# Designing a minibinder against CheD

The target is the probable chemoreceptor glutamine deamidase CheD from Magnetococcales.

Target sequence: MEYVWLDPGELYIGAGAEVHTVLGSCVSVIFYHPRSRLGAMCHGKRATRNCAHPASGIKICRDMGDYVSCVMPFLLASFTARGIARQELEVKLFGGAMMFGSASPALDLPGFTVGKRNVDTAMSFVRANHLHLTASDVGGPWARQLIFTTATGEIRLRRIRASEQELSNLDAGQGAGGRNHAF

Starting minibinder: MTIKEVIEEYDNDDSLELSGLILTLYPDDDDEDAFWEIDDDILSPKFRNKDTGDVKSILKFNLKTEAIWLKKL

A model of the two together, with the target as the first chain:
């Protein structure tokens, strides 16, 4: 069993791994195929970018894993290219913390907007591609510790109340590293 | 036919077919090169800054297990 840690912008596709991350406003999307026990997990930082590259063929750029709108099509295509029908996939969505900096959420608070946009973009992809969302835990003022076991499809999740600064550090990949957090 | 056998037939190609998926490298701007590298059984797209020579390795495909993972250096 391989231990895999995902920092922001990283992803894993495979079998025989235990995949770990911690989420602030970033989201993890999990694709799992129960029959083959093939699993995938990403750690998307931002919802979208303006990209002129054609949709045919999966583009790989330096920042592919950072954007939900880029990484989710790559993950889906990785299963369908292996002959796995999208109807056979279980999809799960976690993260998207909303940082509340004061008594009133302003439209220009980056953490609040980022978390919401990440979740909305992931959900839109799920709907547009007729995917089966089987679990989710999104939003709120919580960091989330997440473990995905590809062999079984099992998810272990722990919400952690976090300050705005702690959530910001997690989104930048600084404060956690992940390996030192306890469940 | 294995994925490794298919990939070994590609030379300096920006696009590879992998498990039925066509993968194309898109460097961000004129100051970056992109290329495929195979070391042992690990296939990786690499992005090199033309000015500094720094290389970012962002994705690994294990040709024996067909596992794909991305890890920042």
């Amino acid at each position: 069993m391989e231990y895999v840690w995902l920092d922001p912008g990283e992803l894993y596709i495979g079998a025989g791994a235990e995949v770990h991350t911690v989420l602030g406003s970033c989201v993890s999307v999990i694709f799992y195929h129960p029959r083959s026990r093939l699993g995938a997990m990403c750690h998307g930082k931002r919802a979208t970018r303006n990209c002129a590259h054609p949709a045919s063929g999966i583009k790989i750029c330096r920042d592919m894993g950072d954007y939900v709108s880029c990484v989710m099509p790559f993950l889906l295509a990785s299963f369908t290219a292996r002959g796995i029908a999208r109807q056979e996939l279980e999809v799960k969505l976690f993260g998207g913390a909303m940082m509340f900096g004061s008594a009133s959420p302003a439209l220009d608070l980056p953490g609040f907007t980022v978390g919401k946009r990440n979740v909305d973009t992931a959900m839109s992809f799920v709907r547009a591609n007729h995917l089966h969302l089987t679990a989710s835990d999104v939003g709120g003022p919580w960091a989330r510790q997440l473990i995905f076991t590809t062999a079984t499809g099992e998810i272990r999740l722990r919400r952690i109340r976090a300050s705005e600064q702690e959530l910001s550090n997690l989104d930048a990949g600084q404060g956690a590293g992940g390996r030192n957090h306890a469940f | 036919m294995t994925i490794k056998e298919v990939i070994e037939e590609y030379d300096n190609d920006d696009s590879l077919e992998l498990s039925g998926l066509i993968l194309t490298l898109y460097p961000d701007d004129d100051d970056e090169d992109a290329f495929w590298e195979i070391d042992d059984d690990i296939l990786s797209p690499k992005f090199r800054n033309k000015d500094t020579g720094d290389v970012k390795s962002i994705l690994k495909f294990n040709l024996k297990t067909e596992a794909i993972w991305l890890k920042k250096l």

All structures here are computed rather than measured, as is every verdict on whether a swap strengthens, weakens or preserves binding.

## The binder's strands and loops

The first variant makes four swaps in the binder: G20A, L21F, F47W and E66L. The starting design has no reliable docked model, so the old residues have no known partners. Predicted binding is essentially unchanged. F21 lies against the target's S78 and R82, and W47 against its I60, C61 and R62, while A20 and L66 find no stable partner. These contacts bring no net gain, and the starting design remains the parent sequence, the one on which new variants are built.

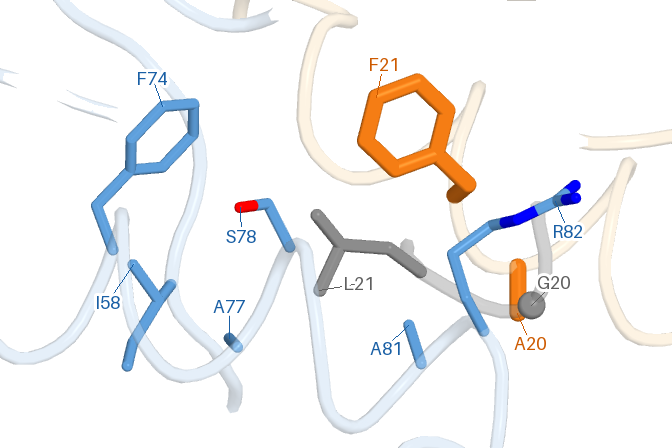
Binder swaps L21F and G20A near target F74, A77, S78, A81 and R82, with old side chains in gray, new ones in orange and target residues in blue. Throughout, dashed lines are the polar contacts of just the one model drawn; the text counts only contacts that most of the models share.

P27V replaces a binder loop proline, again with no known partner. The swap is computed to be neutral and is not kept. Valine should loosen the backbone, but the binder still has no dependable placement.

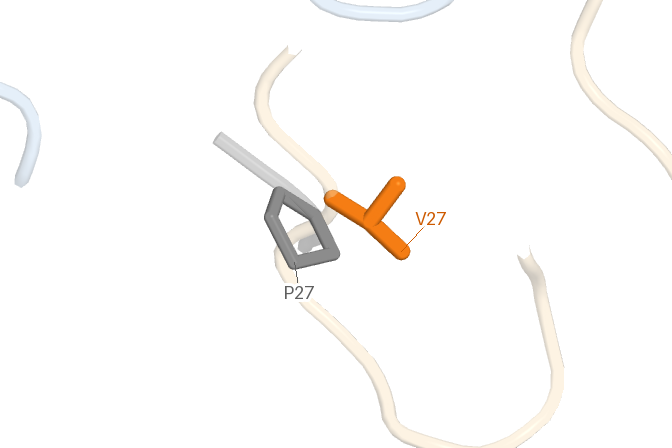
Binder swap P27V, with no target residue near enough to draw.

Next door, Y26Q trades an aromatic ring with no assigned contacts for a polar amide. This variant underperforms in silico. It too lacks a trustworthy docked model, so contacts cannot explain the decline.

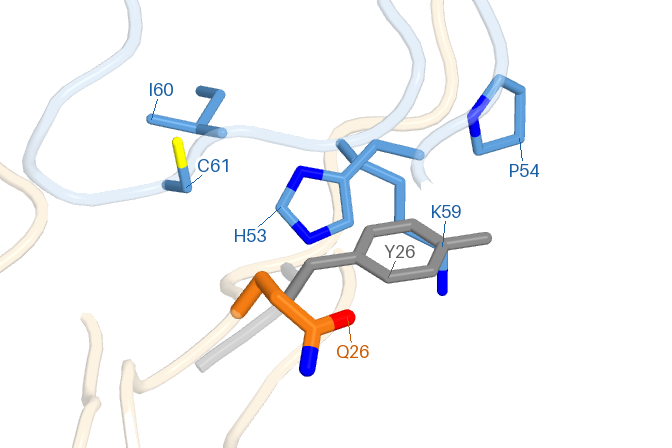
Binder swap Y26Q near target H53, P54, K59, I60 and C61.

S19R, K56L, F61Y and W69Y arrive together, at binder positions whose partners are likewise unknown. The result is a poorer predicted binder. Its placement stays uncertain, and no single swap can be blamed.

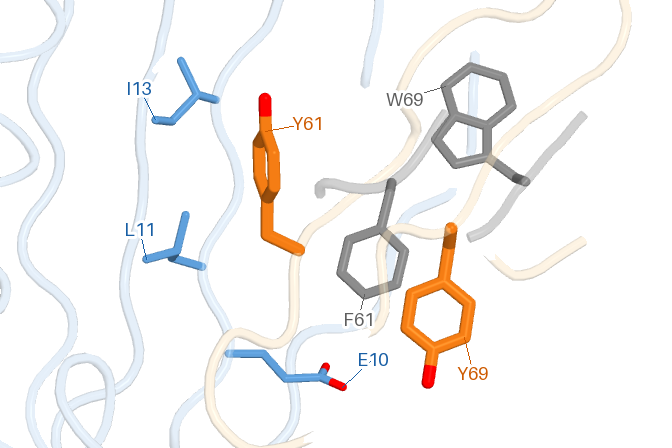
Binder swaps W69Y and F61Y near target E10, L11 and I13, with the old binder overlaid on the new pose.

## Around the target's E10–I13 strand and R62 loop

W69V puts a small, branched side chain in place of a tryptophan with no established contacts in binder strand 6. The modelled interface improves greatly, and this variant becomes the parent sequence. The binder now docks in a defined way, with V69 against the target's Y12. Valine favors strand geometry and may let strand 6 lie alongside the target's strand where a large ring would not. That would also fit the earlier variant with tyrosine here, although it carried other swaps.

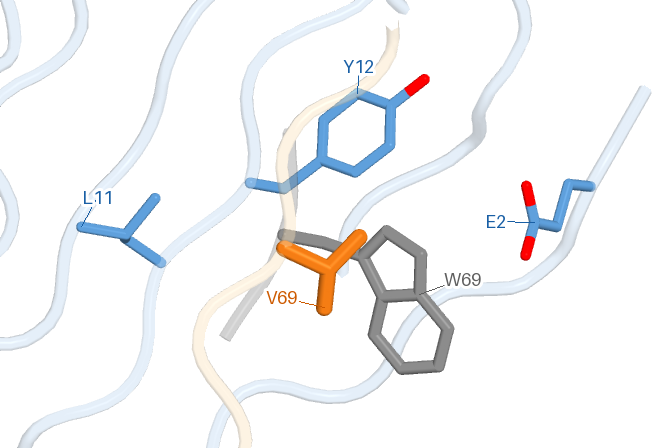
Binder swap W69V near target E2, L11 and Y12.

The neighboring binder residue, L70, rests on the target's E10 and L11 and forms a backbone hydrogen bond with L11. Shortening it with L70V is computed to be strongly unfavorable. V70 keeps no stable contact, and the binder shifts, losing the salt bridge from its D28 to the target's R49. Leucine's reach and shape probably help hold the paired strands together.

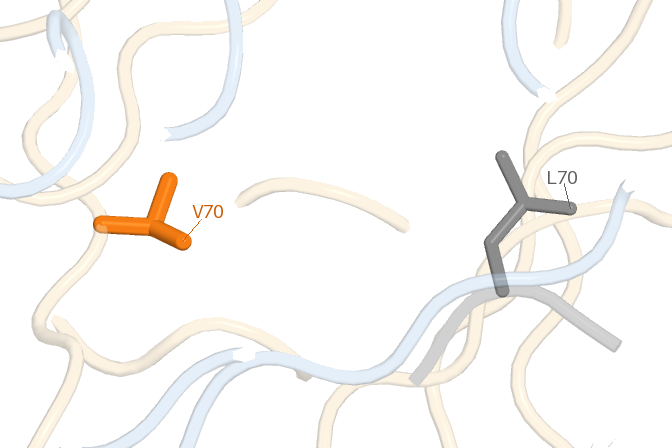
Binder swap L70V, with the old binder overlaid on the new pose and no target residue near enough to draw.

K56W alters a lysine in binder strand 5 that only grazes the target's R62. The variant is a much poorer predicted binder, with no reliable docking at all. So light a contact does not explain the loss, though a rigid indole may not fit where a flexible lysine does.

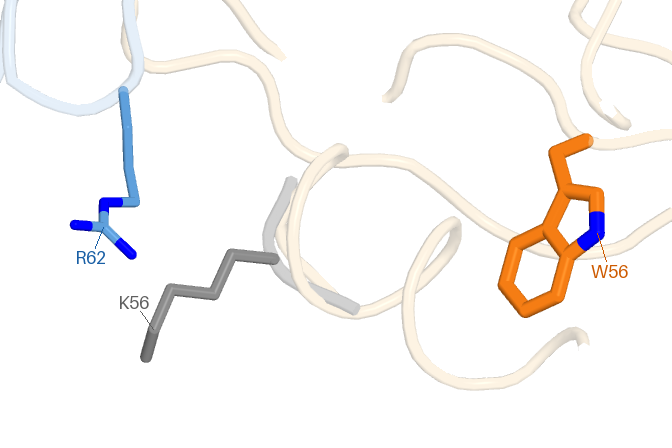
Binder swap K56W near target R62, with the variant overlaid on the earlier design's pose.

The next variant combines L21M, Y26E, F47Q and I68M. In the parent sequence, L21 touches the target's A77 and A81, Y26 lies on its K59 and pairs with the I60 backbone, and F47 covers its I60, C61 and R62. Binder I68 pairs with the backbone of target I13 and packs against I13 and F74.

The modelled interface deteriorates. M68 preserves the old contacts, and M21 moves to the target's F74, S78 and A81. E26 gains a salt bridge to target K59 but loses the backbone bond, and Q47 merely brushes target R62. The new charge pair may not repay the lost aromatic packing and strand pairing, but the swaps cannot be judged separately.

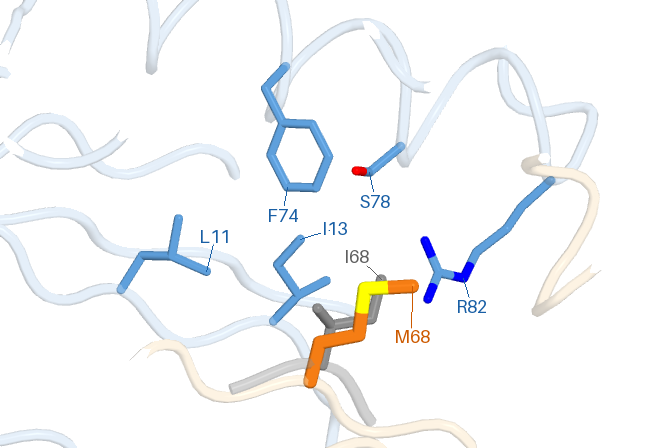
Binder swap I68M near target L11, I13, F74, S78 and R82.

K71R keeps the charge of a binder lysine that packs and forms a salt bridge with the target's E10, and hydrogen bonds to the backbone of its W5. The variant underperforms in silico. R71 holds no lasting contact, the binder moves, and its D28 loses salt bridges to the target's R49 and R62. Charge alone seems insufficient: lysine's compact amino group may fit where a broad guanidinium does not.

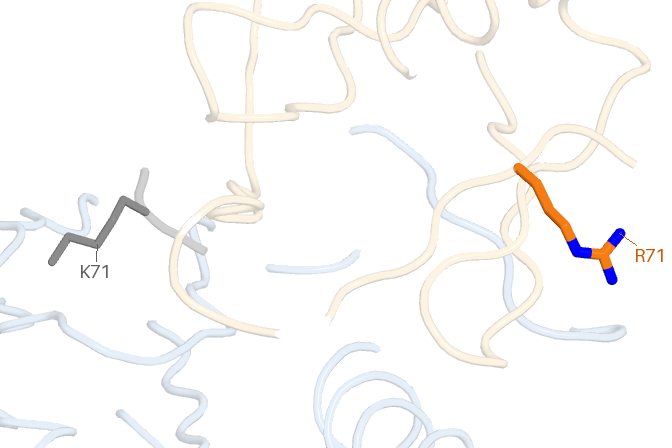
Binder swap K71R, with the old binder overlaid on the new pose and no target residue near enough to draw.

## The nonpolar surface around target L11, I60 and F74

Binder L23, in strand 2, sits against the target's I58 and I60. With L23V, the modelled interface deteriorates sharply. Valine touches only I60, and the binder's L59 and F61 lose their packing on target F74. Leucine's shape probably supports a larger nonpolar cluster, so trimming it affects neighbors too.

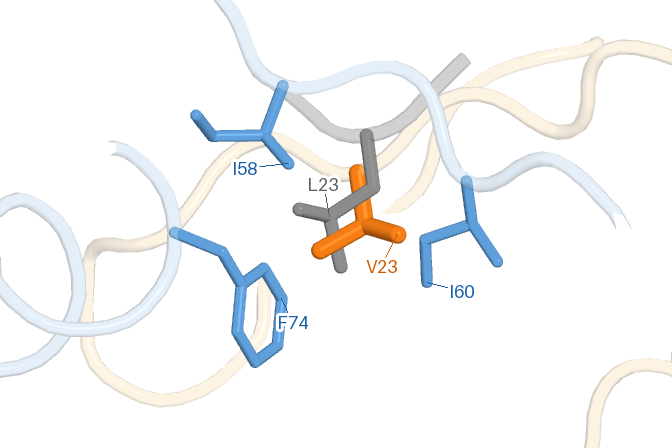
Binder swap L23V near target I58, I60 and F74.

L70F enlarges the binder leucine that contacts target E10 and L11 and pairs with the L11 backbone. This is a far poorer predicted binder. F70 keeps those contacts and even reaches target M64, but the binder's W36, F47 and L59 all come away from target I60. The ring may wedge the surfaces apart. Taken with L70V, this suggests a space suited to leucine, and shows that a local gain can accompany losses elsewhere.

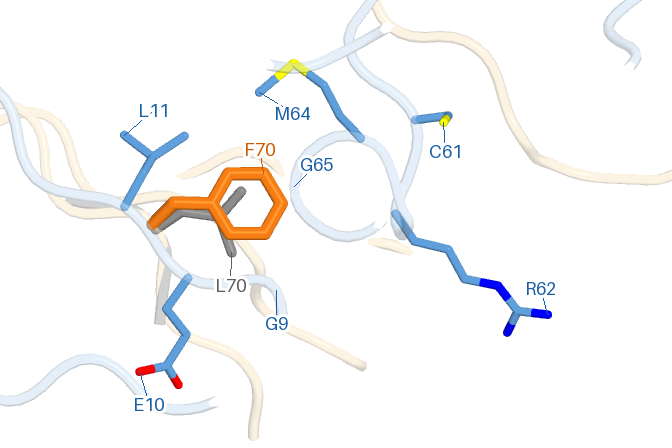
Binder swap L70F near target G9, E10, L11, C61, R62, M64 and G65.

S19G, I22L, A67S and I68V come as a group. Binder S19 skims the target's A81, and A67 skims its Y12, I13 and G14. Binder I22 pairs with the backbone of target I58, while I68 pairs with target I13 and packs on I13 and F74. The variant outperforms the parent sequence in silico and replaces it, carrying all four swaps forward. The new residues make the same contacts as the old, which leaves the gain unexplained and no one swap with the credit.

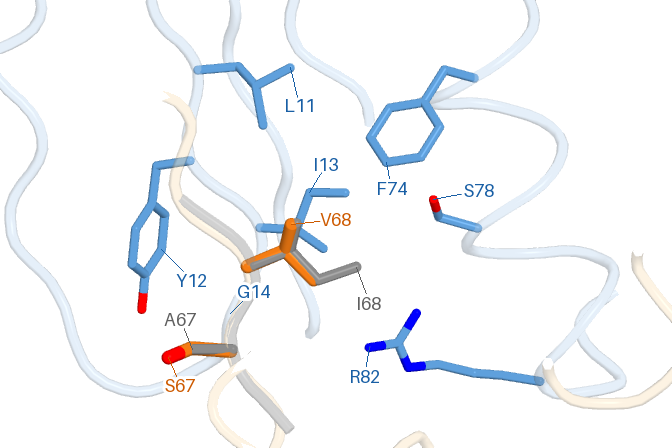
Binder swaps I68V and A67S near target L11, Y12, I13, G14, F74, S78 and R82.

Another group comprises L22G, L23F, L59T and K71R. Beforehand, binder L22 pairs with the backbone of target I58, and L23 touches target I58 and I60. Binder L59 nestles among the target's L11, I60, M64 and F74, and K71 engages its W5 and E10.

The combination is computed to be highly unfavorable. G22 retains the backbone bond and F23 extends to the target's F74, A77 and A81, but T59 keeps only target L11 and R71 again has no stable partner. The binder shifts, and its V68 parts from target I13. K71R was harmful alone; a small polar residue at 59 and a bulky one at 23 may add to the damage.

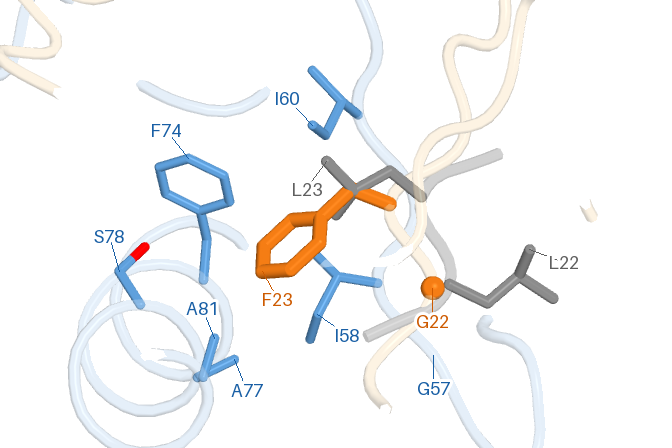
Binder swaps L23F and L22G near target G57, I58, I60, F74, A77, S78 and A81.

## In and around the target's I58–R62 segment and R82

P45A replaces a proline in binder strand 4 that has no consistent target contact. The swap is computed to be favorable and joins the parent sequence. A45 makes no steady contact either. Elsewhere, binder S57 gains a hydrogen bond to the backbone of target R62, while some packing is lost, including binder L59 on target M64. The benefit is probably indirect: alanine supplies the backbone NH that proline lacks and may let the sheet settle.

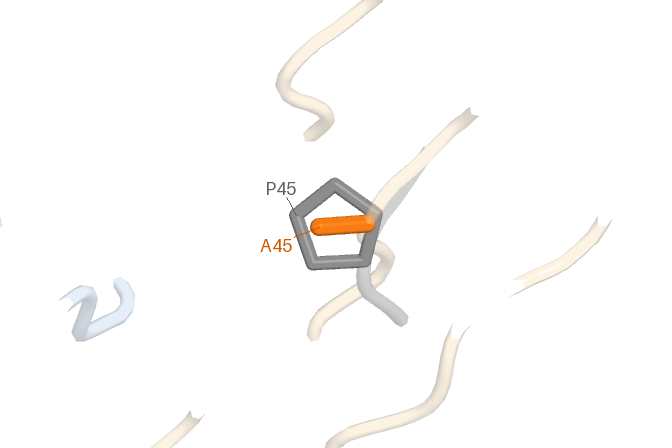
Binder swap P45A, with no target residue near enough to draw.

K56W is now made in this parent sequence, where the binder's lysine packs against target R62. The variant underperforms badly in silico, and once more no reliable docking emerges. The same result in two backgrounds suggests that tryptophan is too bulky for this position.

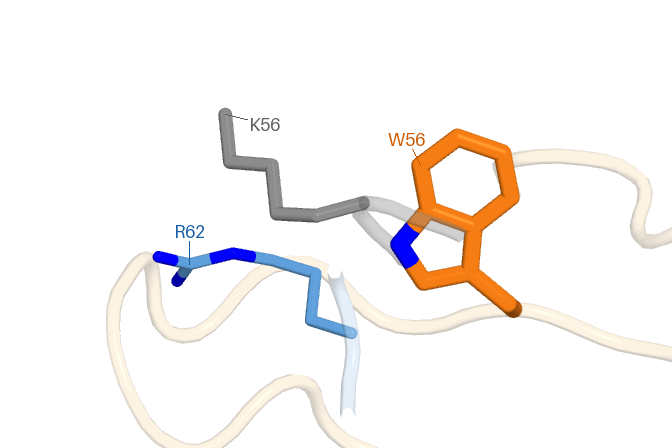
Binder swap K56W near target R62, with the variant overlaid on the earlier design's pose.

L25V shortens a leucine in binder strand 2 that leans on target I60. Predicted binding holds about level, and the swap is not adopted. V25 only just reaches I60, so this contact appears more dispensable than the packing of binder L23.

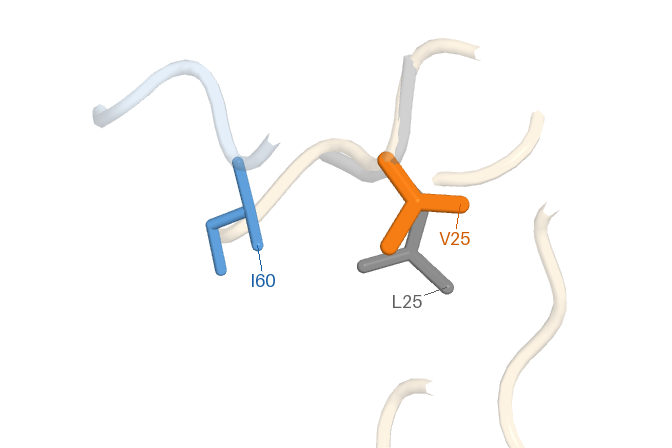
Binder swap L25V near target I60.

Binder E66 hydrogen bonds through its backbone to the target's R82. E66D is computed to make little difference, and the parent sequence stays. D66 forms a salt bridge with R82 instead, and the binder's M1 and I3 also touch that arginine. The charge pair may gain too little to offset the cost of shedding water.

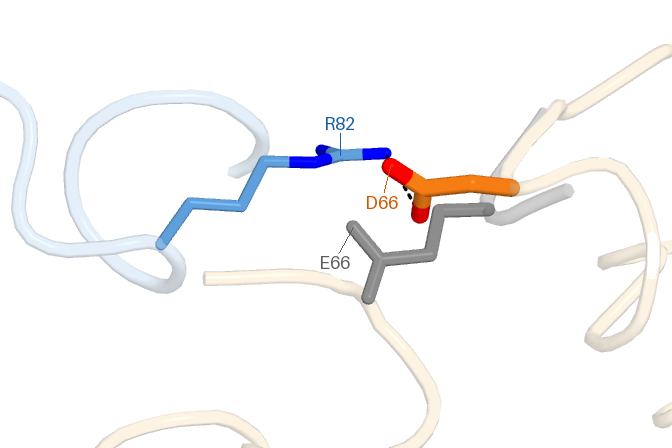
Binder swap E66D near target R82.

L23D introduces a charge at the binder leucine that now packs on target I60. The variant is a poorer predicted binder. D23 has no stable partner, the binder shifts, and its L22 and T24 lose their backbone bonds to target I58. A carboxylate probably suits this nonpolar surface badly, though the contacts do not reveal why valine costs even more.

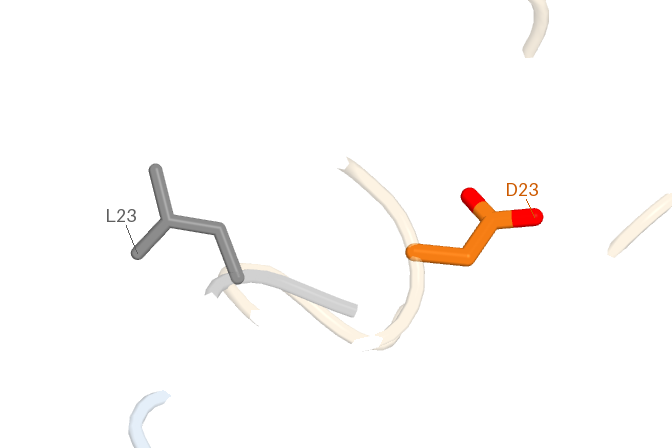
Binder swap L23D, with the old binder overlaid on the new pose and no target residue near enough to draw.

## What CheD asks of a binder

The best design overall is the P45A variant, which carries S19G, I22L, P45A, A67S, I68V and W69V. It is a far better predicted binder than the starting design, and its interface is modelled with confidence.

Final sequence: MTIKEVIEEYDNDDSLELGGLLLTLYPDDDDEDAFWEIDDDILSAKFRNKDTGDVKSILKFNLKTESVVLKKL

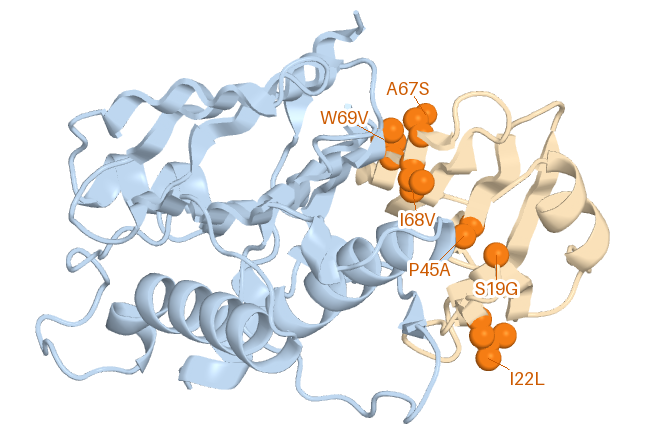
The final complex, with the target in pale blue, the binder in pale orange and side chains that differ from the start as orange spheres.

The predictions favor a binder that pairs its backbone with two target strands. Binder L22, T24 and Y26 hydrogen bond along the target's I58–I60, while V68 and L70 pair with its I13 and L11. A small, strand-friendly valine at binder position 69, against target Y12, gives the decisive computed gain, and alanine is preferred to proline at 45.

Nonpolar side chains fill in around these strands. Binder L23, F47 and L59 cover target I60, and L59, F61 and V68 meet target F74. Leucine is favored at binder positions 23 and 70, whereas 25 tolerates valine.

Charged residues complete the modelled interface. Binder K71 pairs with target E10, K72 with target D63 and D66, D28 with target R49 and R62, and E32 with target R62. At binder position 66, either acidic residue serves.

The predictions argue against tryptophan at binder positions 56 and 69, arginine at 71, valine or aspartate at 23, and valine or phenylalanine at 70. They also disfavor extra contacts that come at the expense of strand pairing or the packing around target I60.